# Reshaping a minibinder's interface with ALG13

A tryptophan on a target loop, with a tyrosine nearby, marked one side of the binding site on UDP-N-acetylglucosamine transferase subunit ALG13 from Pseudogymnoascus. Beside it lay a hydrophobic helical surface rimmed with charged residues. All structures and binding outcomes described here came from computational prediction, and none was measured.

Target sequence: MSPRTCLITLGATAPFPALLSASLCPPFLSTLSSQGYTNLTLQCGADLVPAQDWITKLAPTLENLGLSVRAFGFQGGGLGEEMRECKANEGEGRRRGCIVSHAGAGTALDALRLSLPLILVPNPALLDNHQLELAKELDRMGYAVHGRLEDLSAALKASEERALREWSETGGGGGRGNVMDVVGGELGYEPEKRREEDVRGVLD

Starting minibinder, 83 residues: DDDLKEEIEKLEKKLLKEMKKIEKKAKHHHHHDDTDNAVKLAKMLLKDINEKVKDLSLKERIEKKQDLILLFNNIKQEIENNQ

Predicted starting complex, target first:
């Protein structure tokens, strides 16, 4: 079975038990299995102990579905290695997986930079609701799927079916509608020319 | 260290400059709604990075702001290409 990994980030500080529950419910696990996923990785902060308890109790179900599930705690060095496990790699026989995130900006940017399918699930328990606006805007612009806790399976299916826009940072490839120049200049390095003012003189 | 803090400030100024550039273009081309949404998204992401910094090193903050600038310019290019 070719490895295929779904990474779910629950957040570093605030607990997100609703996403933990949705991630480990049988309908979502069955959907993962039916789409050829072999691995589910949960990045936890406050939810680590409950997550590990649930994984232990689910062992027969997970074996039946052919899923390896692991949870790990907050790491100050980021999620680079865990996200790379979600990338396709033909030489290693690895299929492209996906990222499910609590809509933290840092995680969203990491996933987009790696051209990984991204599902954003805002935490409804947070006082400031800008995660919801972030998820909605990225979905509207075609960069991510806004996932709902009550039907995370639908979000997973949508991430498989939609032609999400790619960020052409990984080796110069780009999606349709994201055809980038090869020098990377328009990706945020040089301002465009200013016809009257010499751009270099004004900036210097 | 002070060099990293200076780099963080330069990246934030660069992002604000790019936001102003696209807003100026939108006034001339009547693509107001797409531009407003792109600037709103960039501001939300920048605010989130700045407010959740206690778990980010200075180097990580630089990387996130660089990524945000790249995303914003990608969105800017998409708006222009869909003219």
């Amino acid at each position: 079975m070719s490895p295929r990994t779904c990474l779910i980030t629950l957040g570093a500080t605030a607990p997100f038990p609703a996403l933990l529950s949705a991630s480990l419910c049988p309908p979502f696990l069955s959907t993962l299995s039916s789409q050829g996923y072999t691995n589910l990785t949960l990045q936890c902060g406050a939810d680590l102990v409950p997550a590990q308890d649930w994984i232990t109790k689910l062992a027969p179900t997970l074996e039946n579905l052919g899923l390896s599930v692991r949870a790990f705690g907050f790491q100050g060095g980021g999620l680079g290695e865990e996200m790379r496990e979600c990338k396709a790699n033909e030489g290693e026989g690895r299929r492209r997986g996906c990222i499910v995130s609590h809509a933290g900006a840092g995680t969203a940017l990491d996933a987009l930079r790696l051209s990984l399918p991204l599902i954003l699930v805002p935490n409804p328990a947070l006082l400031d609701n800008h995660q919801l606006e972030l998820a909605k805007e990225l979905d509207r612009m075609g960069y991510a799927v806004h996932g709902r806790l009550e039907d995370l399976s639908a979000a997973l299916k949508a991430s498989e079916e939609r032609a999400l826009r790619e960020w052409s940072e990984t080796g110069g490839g780009g999606g349709r509608g994201n055809v980038m120049d090869v020098v990377g200049g328009e990706l945020g390095y040089e301002p465009e020319k200013r016809r009257e003012e010499d751009v270099r003189g004004v900036l210097d | 260290d002070d060099d990293l803090k200076e780099e963080i400030e330069k990246l934030e100024k660069k992002l604000l400059k790019e936001m102003k550039k696209i807003e100026k273009k939108a006034k001339h081309h009547h693509h107001h709604d797409d531009t407003d949404n792109a600037v709103k998204l960039a501001k939300m992401l920048l605010k989130d990075i700045n407010e959740k910094v206690k778990d980010l090193s200075l180097k990580e903050r630089i990387e996130k702001k660089q990524d945000l600038i790249l995303l914003f310019n990608n969105i800017k290019q998409e708006i222009e290409n869909n003219q």

From helix 2, the binder's L41, M44 and L45 covered a patch including target L134, L138 and M141. From helix 3, its L70 and L71 met the tryptophan, target W167. Each mutant was built on the baseline, the best design up to that point, and compared with it. Swaps always refer to binder residues.

## 1. N74H

Binder N74, on helix 3, only grazed target Y143. With N74H, the binder was predicted to bind more strongly than the baseline.

In a shifted pose, H74 lay against target Y143 and W167 and formed hydrogen bonds with Y143 and the backbone of E166. Histidine probably suited this spot because its flat ring can pack against aromatics while its nitrogens engage polar partners. N74H was carried forward.

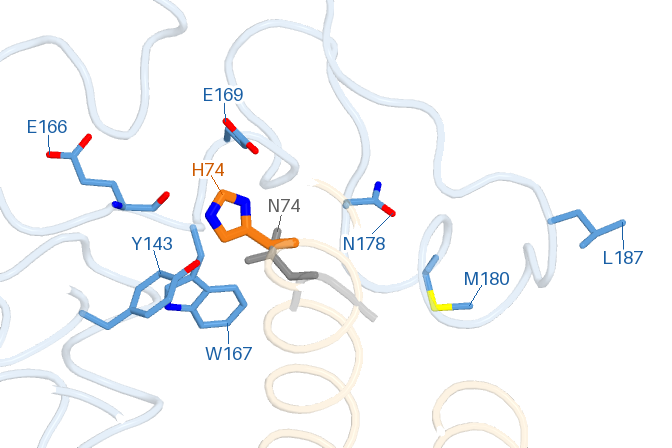
N74H near target Y143, E166 and W167, with the old side chain gray, the new one orange and target residues blue. The close-ups each come from a single predicted structure, whose polar contacts are dashed; the text goes by what most predictions agree on, which may be fewer bonds.

## 2. D34S/N73K

Binder D34, on helix 2, had no lasting contact with the target, and N73, on helix 3, brushed target V182. The predicted effect of D34S/N73K on binding was detrimental.

S34 just reached target R140, while K73 found no stable partner. The pose moved, and helix 2 lost packing against target E137, L138 and R140 while gaining some against A105, H130 and L134. Peripheral swaps could evidently rearrange the central interface, though neither was tested alone.

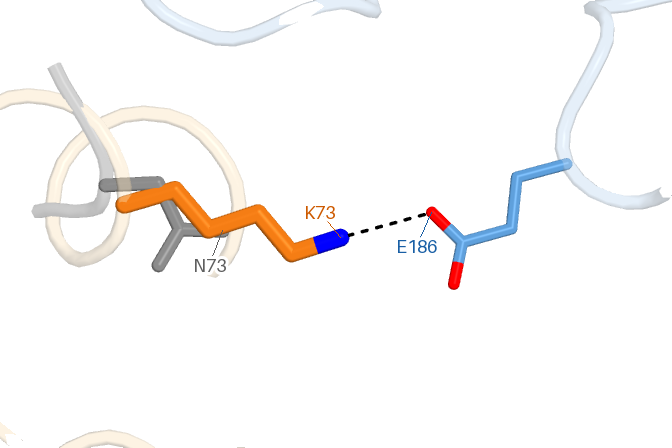
N73K near target E186, with the old binder laid onto the new pose.

## 3. N81Q

N81Q lengthened a residue near the end of helix 3 that made no consistent target contact. The binder's predicted affinity fell.

The mutant could not be placed reliably on the target. The contacts offered no explanation for this response to so mild a swap.

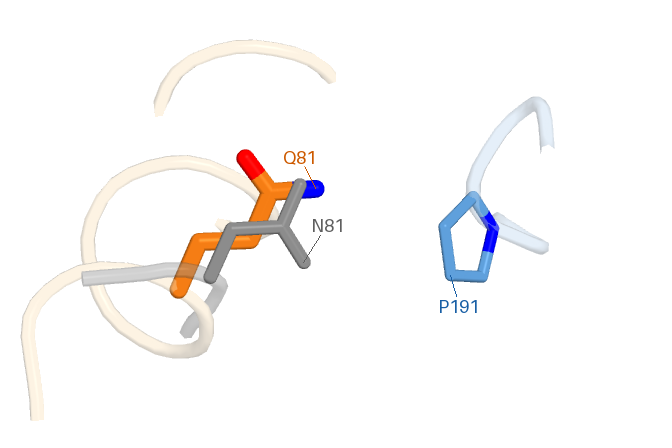
N81Q near target P191, with the mutant laid onto the earlier design's pose.

## 4. I75L

Binder I75, on helix 3, rested on target M141 and Y143. Against the baseline, I75L was predicted to leave a poorer binder.

No dependable pose emerged. Leucine matches isoleucine in size but branches farther from the backbone, so shape probably mattered here as well as hydrophobicity.

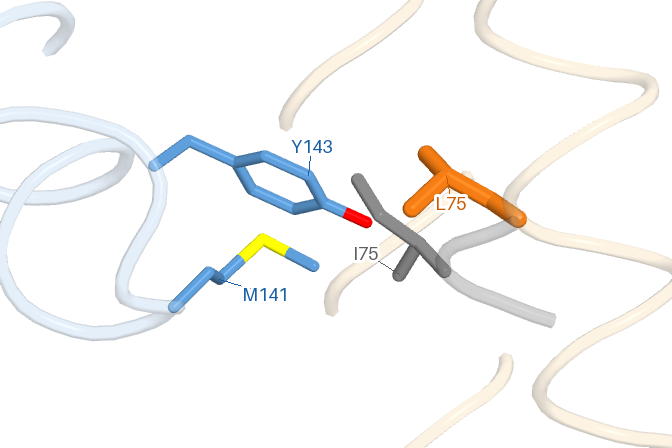
I75L beside target M141 and Y143.

## 5. K64R/L71W

On helix 3, binder K64 touched target G106 and formed a salt bridge with D110, while binder L71 lay against target Y143 and W167. Versus the baseline, K64R/L71W was predicted to be by far the weaker binder.

Its placement was uncertain. Tryptophan may have been too bulky for the space, or arginine's broad tip may have fitted poorly beside target G106. The pairing left the cause open.

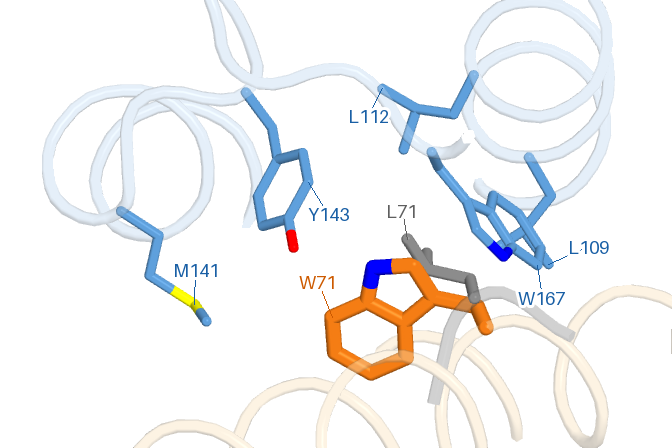
L71W among target L109, L112, M141, Y143 and W167.

## 6. N37W/K76V

Binder N37, on helix 2, leaned on target R140, whereas K76, on helix 3, had no regular target partner. The prediction for N37W/K76V was reduced binding.

The bound arrangement remained unresolved. A large ring may have been awkward at the charged rim, and valine favors helices less than lysine does, so either swap could have contributed.

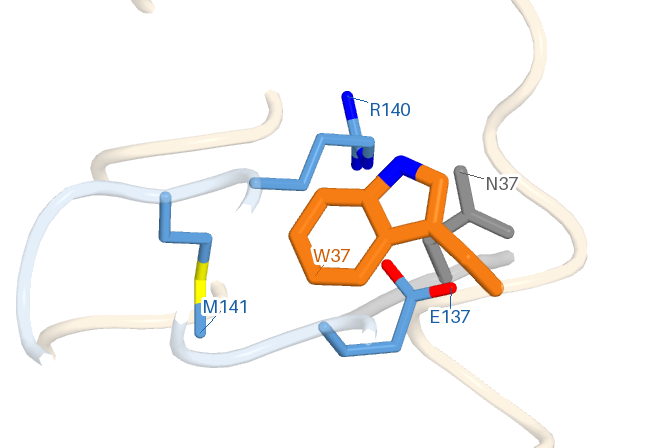
N37W near target E137, R140 and M141.

## 7. H74M

Binder H74 packed against target Y143 and W167, with hydrogen bonds to Y143 and the E166 backbone. With H74M, the binder was modelled as binding far more weakly than the baseline.

No trustworthy complex was obtained. Methionine offers hydrophobic surface but has no ring and little capacity for hydrogen bonding. Since polar asparagine also fared worse than histidine, this position seemed to reward a ring and polarity together.

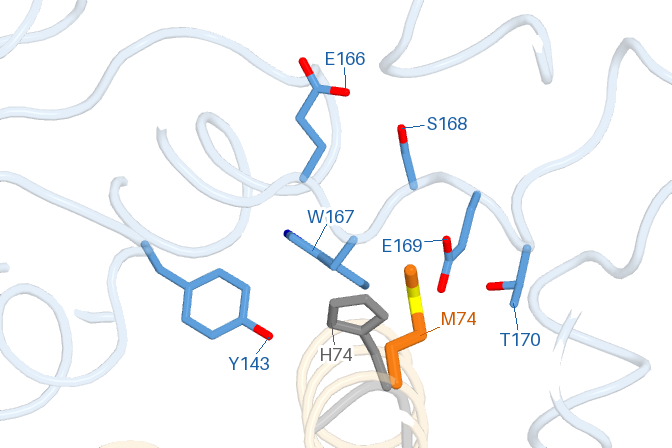
H74M near target Y143, E166 and W167, with the mutant laid onto the earlier design's pose.

## 8. N37K/L71D

Binder N37 contacted target R140, and binder L71 contacted target Y143 and W167. The computed effect of N37K/L71D on binding was severely detrimental.

The mutant had no well-defined position on the target. Aspartate is costly to strip of water among hydrophobic residues, and lysine may have been repelled by target R140. Both were plausible causes, but neither was isolated.

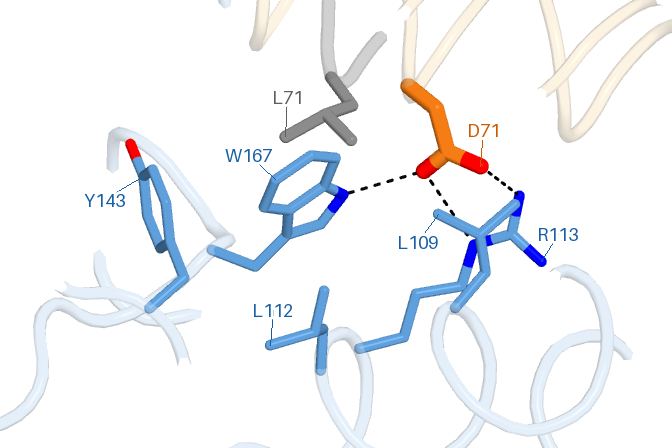
L71D among target L109, L112, R113, Y143 and W167.

## 9. D48S

Binder D48, on helix 2, sat against target A105 and hydrogen-bonded to its backbone. When the binder was modified through D48S, its predicted affinity dropped.

The pose was too uncertain to interpret. Target A105 lay at the start of a helix, where exposed backbone NH groups tend to welcome a carboxylate. Short, neutral serine was probably a poor substitute.

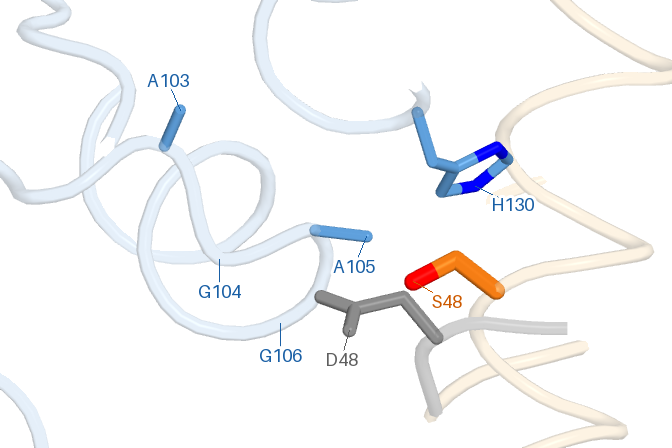
D48S near target G104, A105, G106 and H130.

## 10. L71F

In the baseline, binder L71 still lay against target Y143 and W167. L71F was predicted to make it a far better binder.

F71 kept those partners and also reached target L109, L112 and L138. The pose shifted, bringing binder E63 and Q66 against target R176 and binder K14 against target M180, while binder N37 lost its packing on target R140.

Phenylalanine probably filled the hydrophobic pocket more completely than leucine. Tryptophan may have overfilled it and aspartate mismatched it, although both had come with a second swap. L71F joined N74H in the baseline.

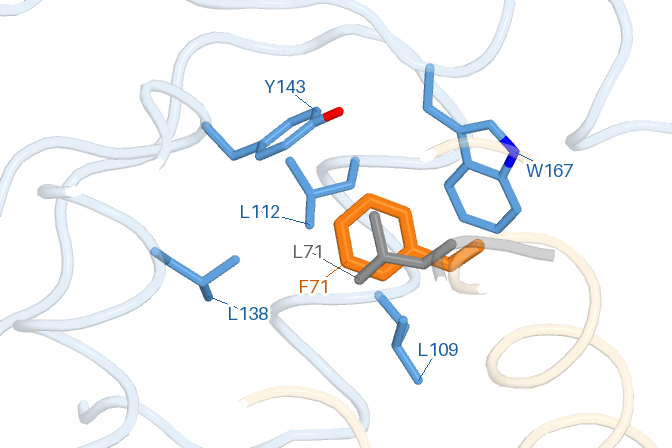
L71F among target L109, L112, L138, Y143 and W167.

## 11. E63L/I69K

On helix 3, binder E63 packed against target R176 and formed a salt bridge with it, while binder I69 touched target V179. E63L/I69K was expected to be a much weaker binder than the baseline.

No reliable binding mode appeared. Leucine could not keep the salt bridge, and lysine put charge where a hydrophobic contact had been, so both swaps may have hurt.

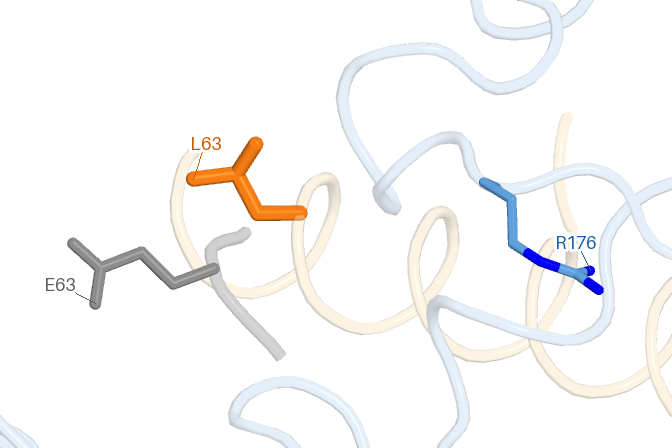
E63L beside target R176.

## 12. L11R/K40N

Binder L11, on helix 1, skimmed target V179 and M180. Binder K40, on helix 2, packed and formed a salt bridge with target E137, close to the like charge of R140. For L11R/K40N, the prediction was sharply reduced binding.

Neither new residue held a target contact. In the altered pose, binder L41 gained packing on target E137, but contacts with target L134, R176 and M180 were lost. The missing salt bridge was a plausible cause, though arginine could also have disturbed the binder's own helix packing.

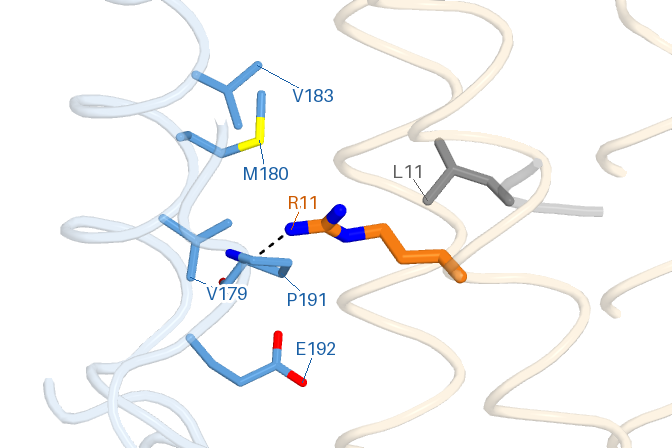
L11R near target V179, M180 and V183.

## 13. E63A

E63A trimmed the binder glutamate that paired with target R176. This mutant was computed to bind more weakly than the baseline.

The binder shifted so that its A63 and K59 met target Y189, while contacts with target V179 and M180 disappeared. The new packing apparently did not repay these losses and that of the salt bridge, consistent with the earlier mutant containing E63L.

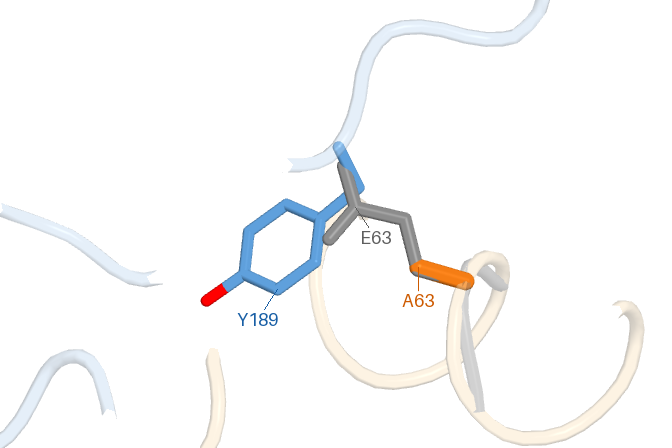
E63A near target Y189, with the old binder laid onto the new pose.

## 14. D55N/Q77Y

Binder D55, on helix 2, made glancing contact with target T13, and Q77, on helix 3, had no persistent partner. The modelled effect of D55N/Q77Y on binding was strongly unfavorable.

The complex could not be predicted with confidence, and the sparse original contacts did not explain so large a loss.

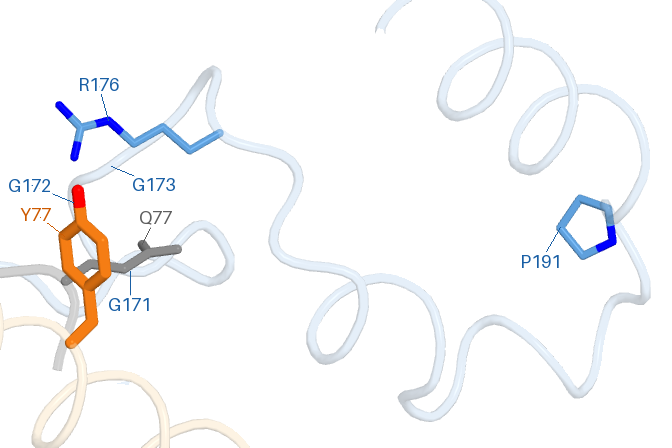
Q77Y near target G171, G172, G173, R176 and P191.

## 15. D48S

D48S recurred, this time on the baseline containing F71. Here binder D48 packed and hydrogen-bonded with target H130 as well as A105. With the swap, predicted affinity fell again.

S48 retained only a faint contact with target A105, and the hydrogen bonds were gone. Binder D67 gained packing on target W167, apparently too little to compensate. This supported the inference that serine could not replace aspartate's polar contacts.

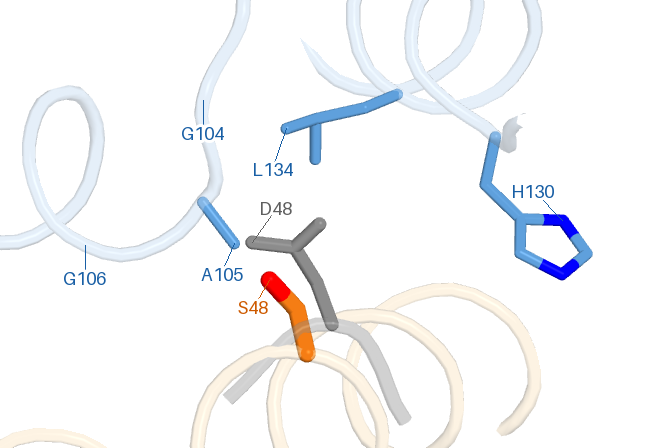
D48S near target A105, H130 and L134.

## 16. E18Q/D48N

Binder E18, on helix 1, lightly touched target V183 and G184, while binder D48 bridged target A105 and H130. Against the baseline, E18Q/D48N was predicted to leave a far poorer binder.

No convincing pose was found. Asparagine has about the size of aspartate without its charge, so this result and the serine mutants suggested that the carboxylate mattered. E18Q may have shared the blame.

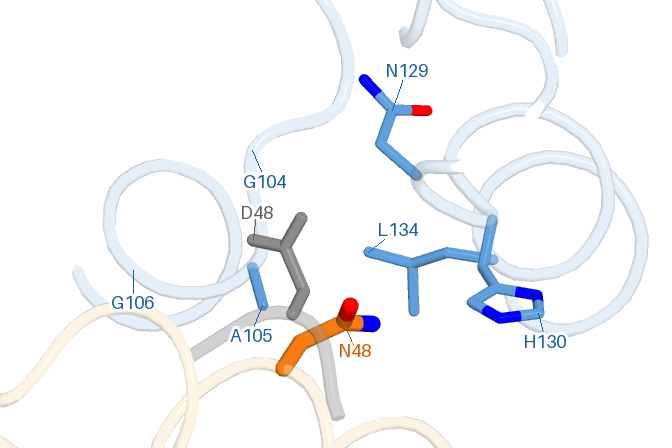
D48N near target G104, A105, G106 and H130.

## 17. I49L/E60W

Binder I49, on helix 2, scarcely reached target A105 and L109, and E60, on helix 3, brushed target G77 and G78. Versus the baseline, I49L/E60W was predicted to be the stronger binder.

In a shifted pose, L49 settled on target A105 and W60 on target G106. Binder E51 gained packing on target H130, while binder K14 and Q66 lost theirs on the target. Alanine and glycine leave the backbone accessible, and the new side chains may have covered it more snugly. Neither swap could be credited alone, and both were carried forward.

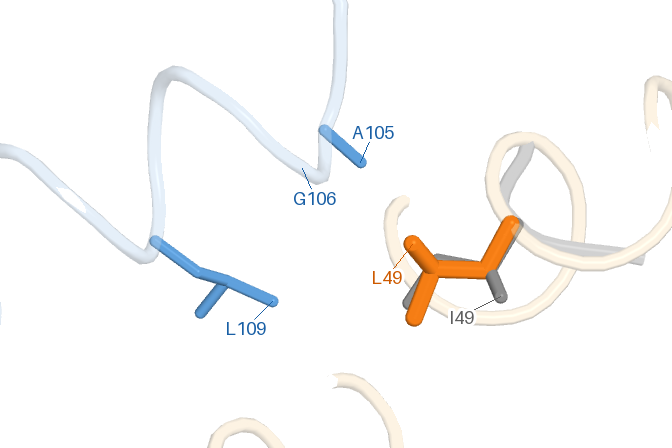
I49L near target A105, G106 and L109, with the old binder laid onto the new pose.

## 18. L41M/D55A

On helix 2, binder L41 nestled against target E137, L138 and M141, while D55 now had no sustained target contact. The prediction for L41M/D55A was greatly reduced binding.

The mutant's position on the target was unclear. Flexible methionine may have fitted the patch less well than leucine, but both mutants that changed D55 fared badly, so its loss could not be dismissed.

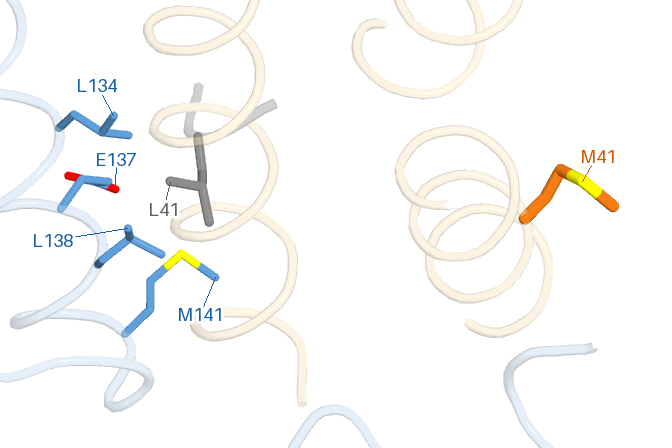
L41M near target L134, E137, L138 and M141, with the mutant laid onto the earlier design's pose.

## The resulting design and its lessons

The best design carried I49L/E60W/L71F/N74H. It had a confidently modelled interface and was predicted to bind far better than the start.

Final sequence: DDDLKEEIEKLEKKLLKEMKKIEKKAKHHHHHDDTDNAVKLAKMLLKDLNEKVKDLSLKWRIEKKQDLILFFNHIKQEIENNQ

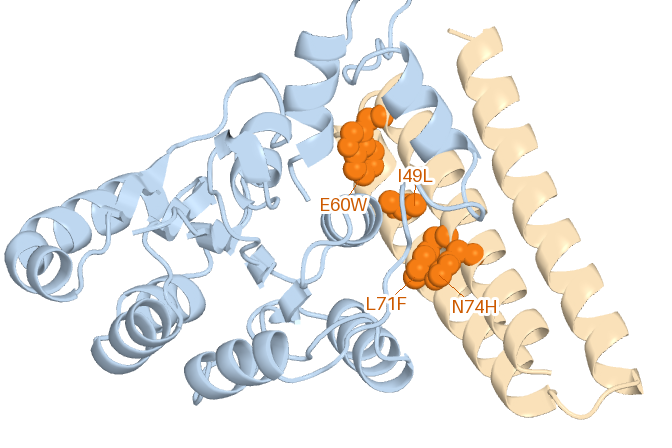
The whole final complex, with the target pale blue, the binder pale orange and the side chains of I49L/E60W/L71F/N74H as orange spheres.

On binder helix 3, the predictions favored phenylalanine at 71 for the pocket beside target Y143 and W167, histidine at 74 for both packing and hydrogen bonding, and isoleucine at 75. On helix 2, they favored aspartate at 48, facing target A105 and H130. Leucine at 49 and tryptophan at 60 were favored as a pair.

The best design also retained hydrophobic L41, M44 and L45, along with salt bridges from binder K40 to target E137, binder K64 to target D110, and binder D67 to target R113, though none of these was tested alone.

The predictions argued against removing the binder's carboxylates at 48 and 63 or its ring at 74. Less directly, paired swaps cautioned against charge or excess bulk at 71. Overall, they favored closely fitted hydrophobic side chains at the center, with complementary charges and hydrogen bonds around them.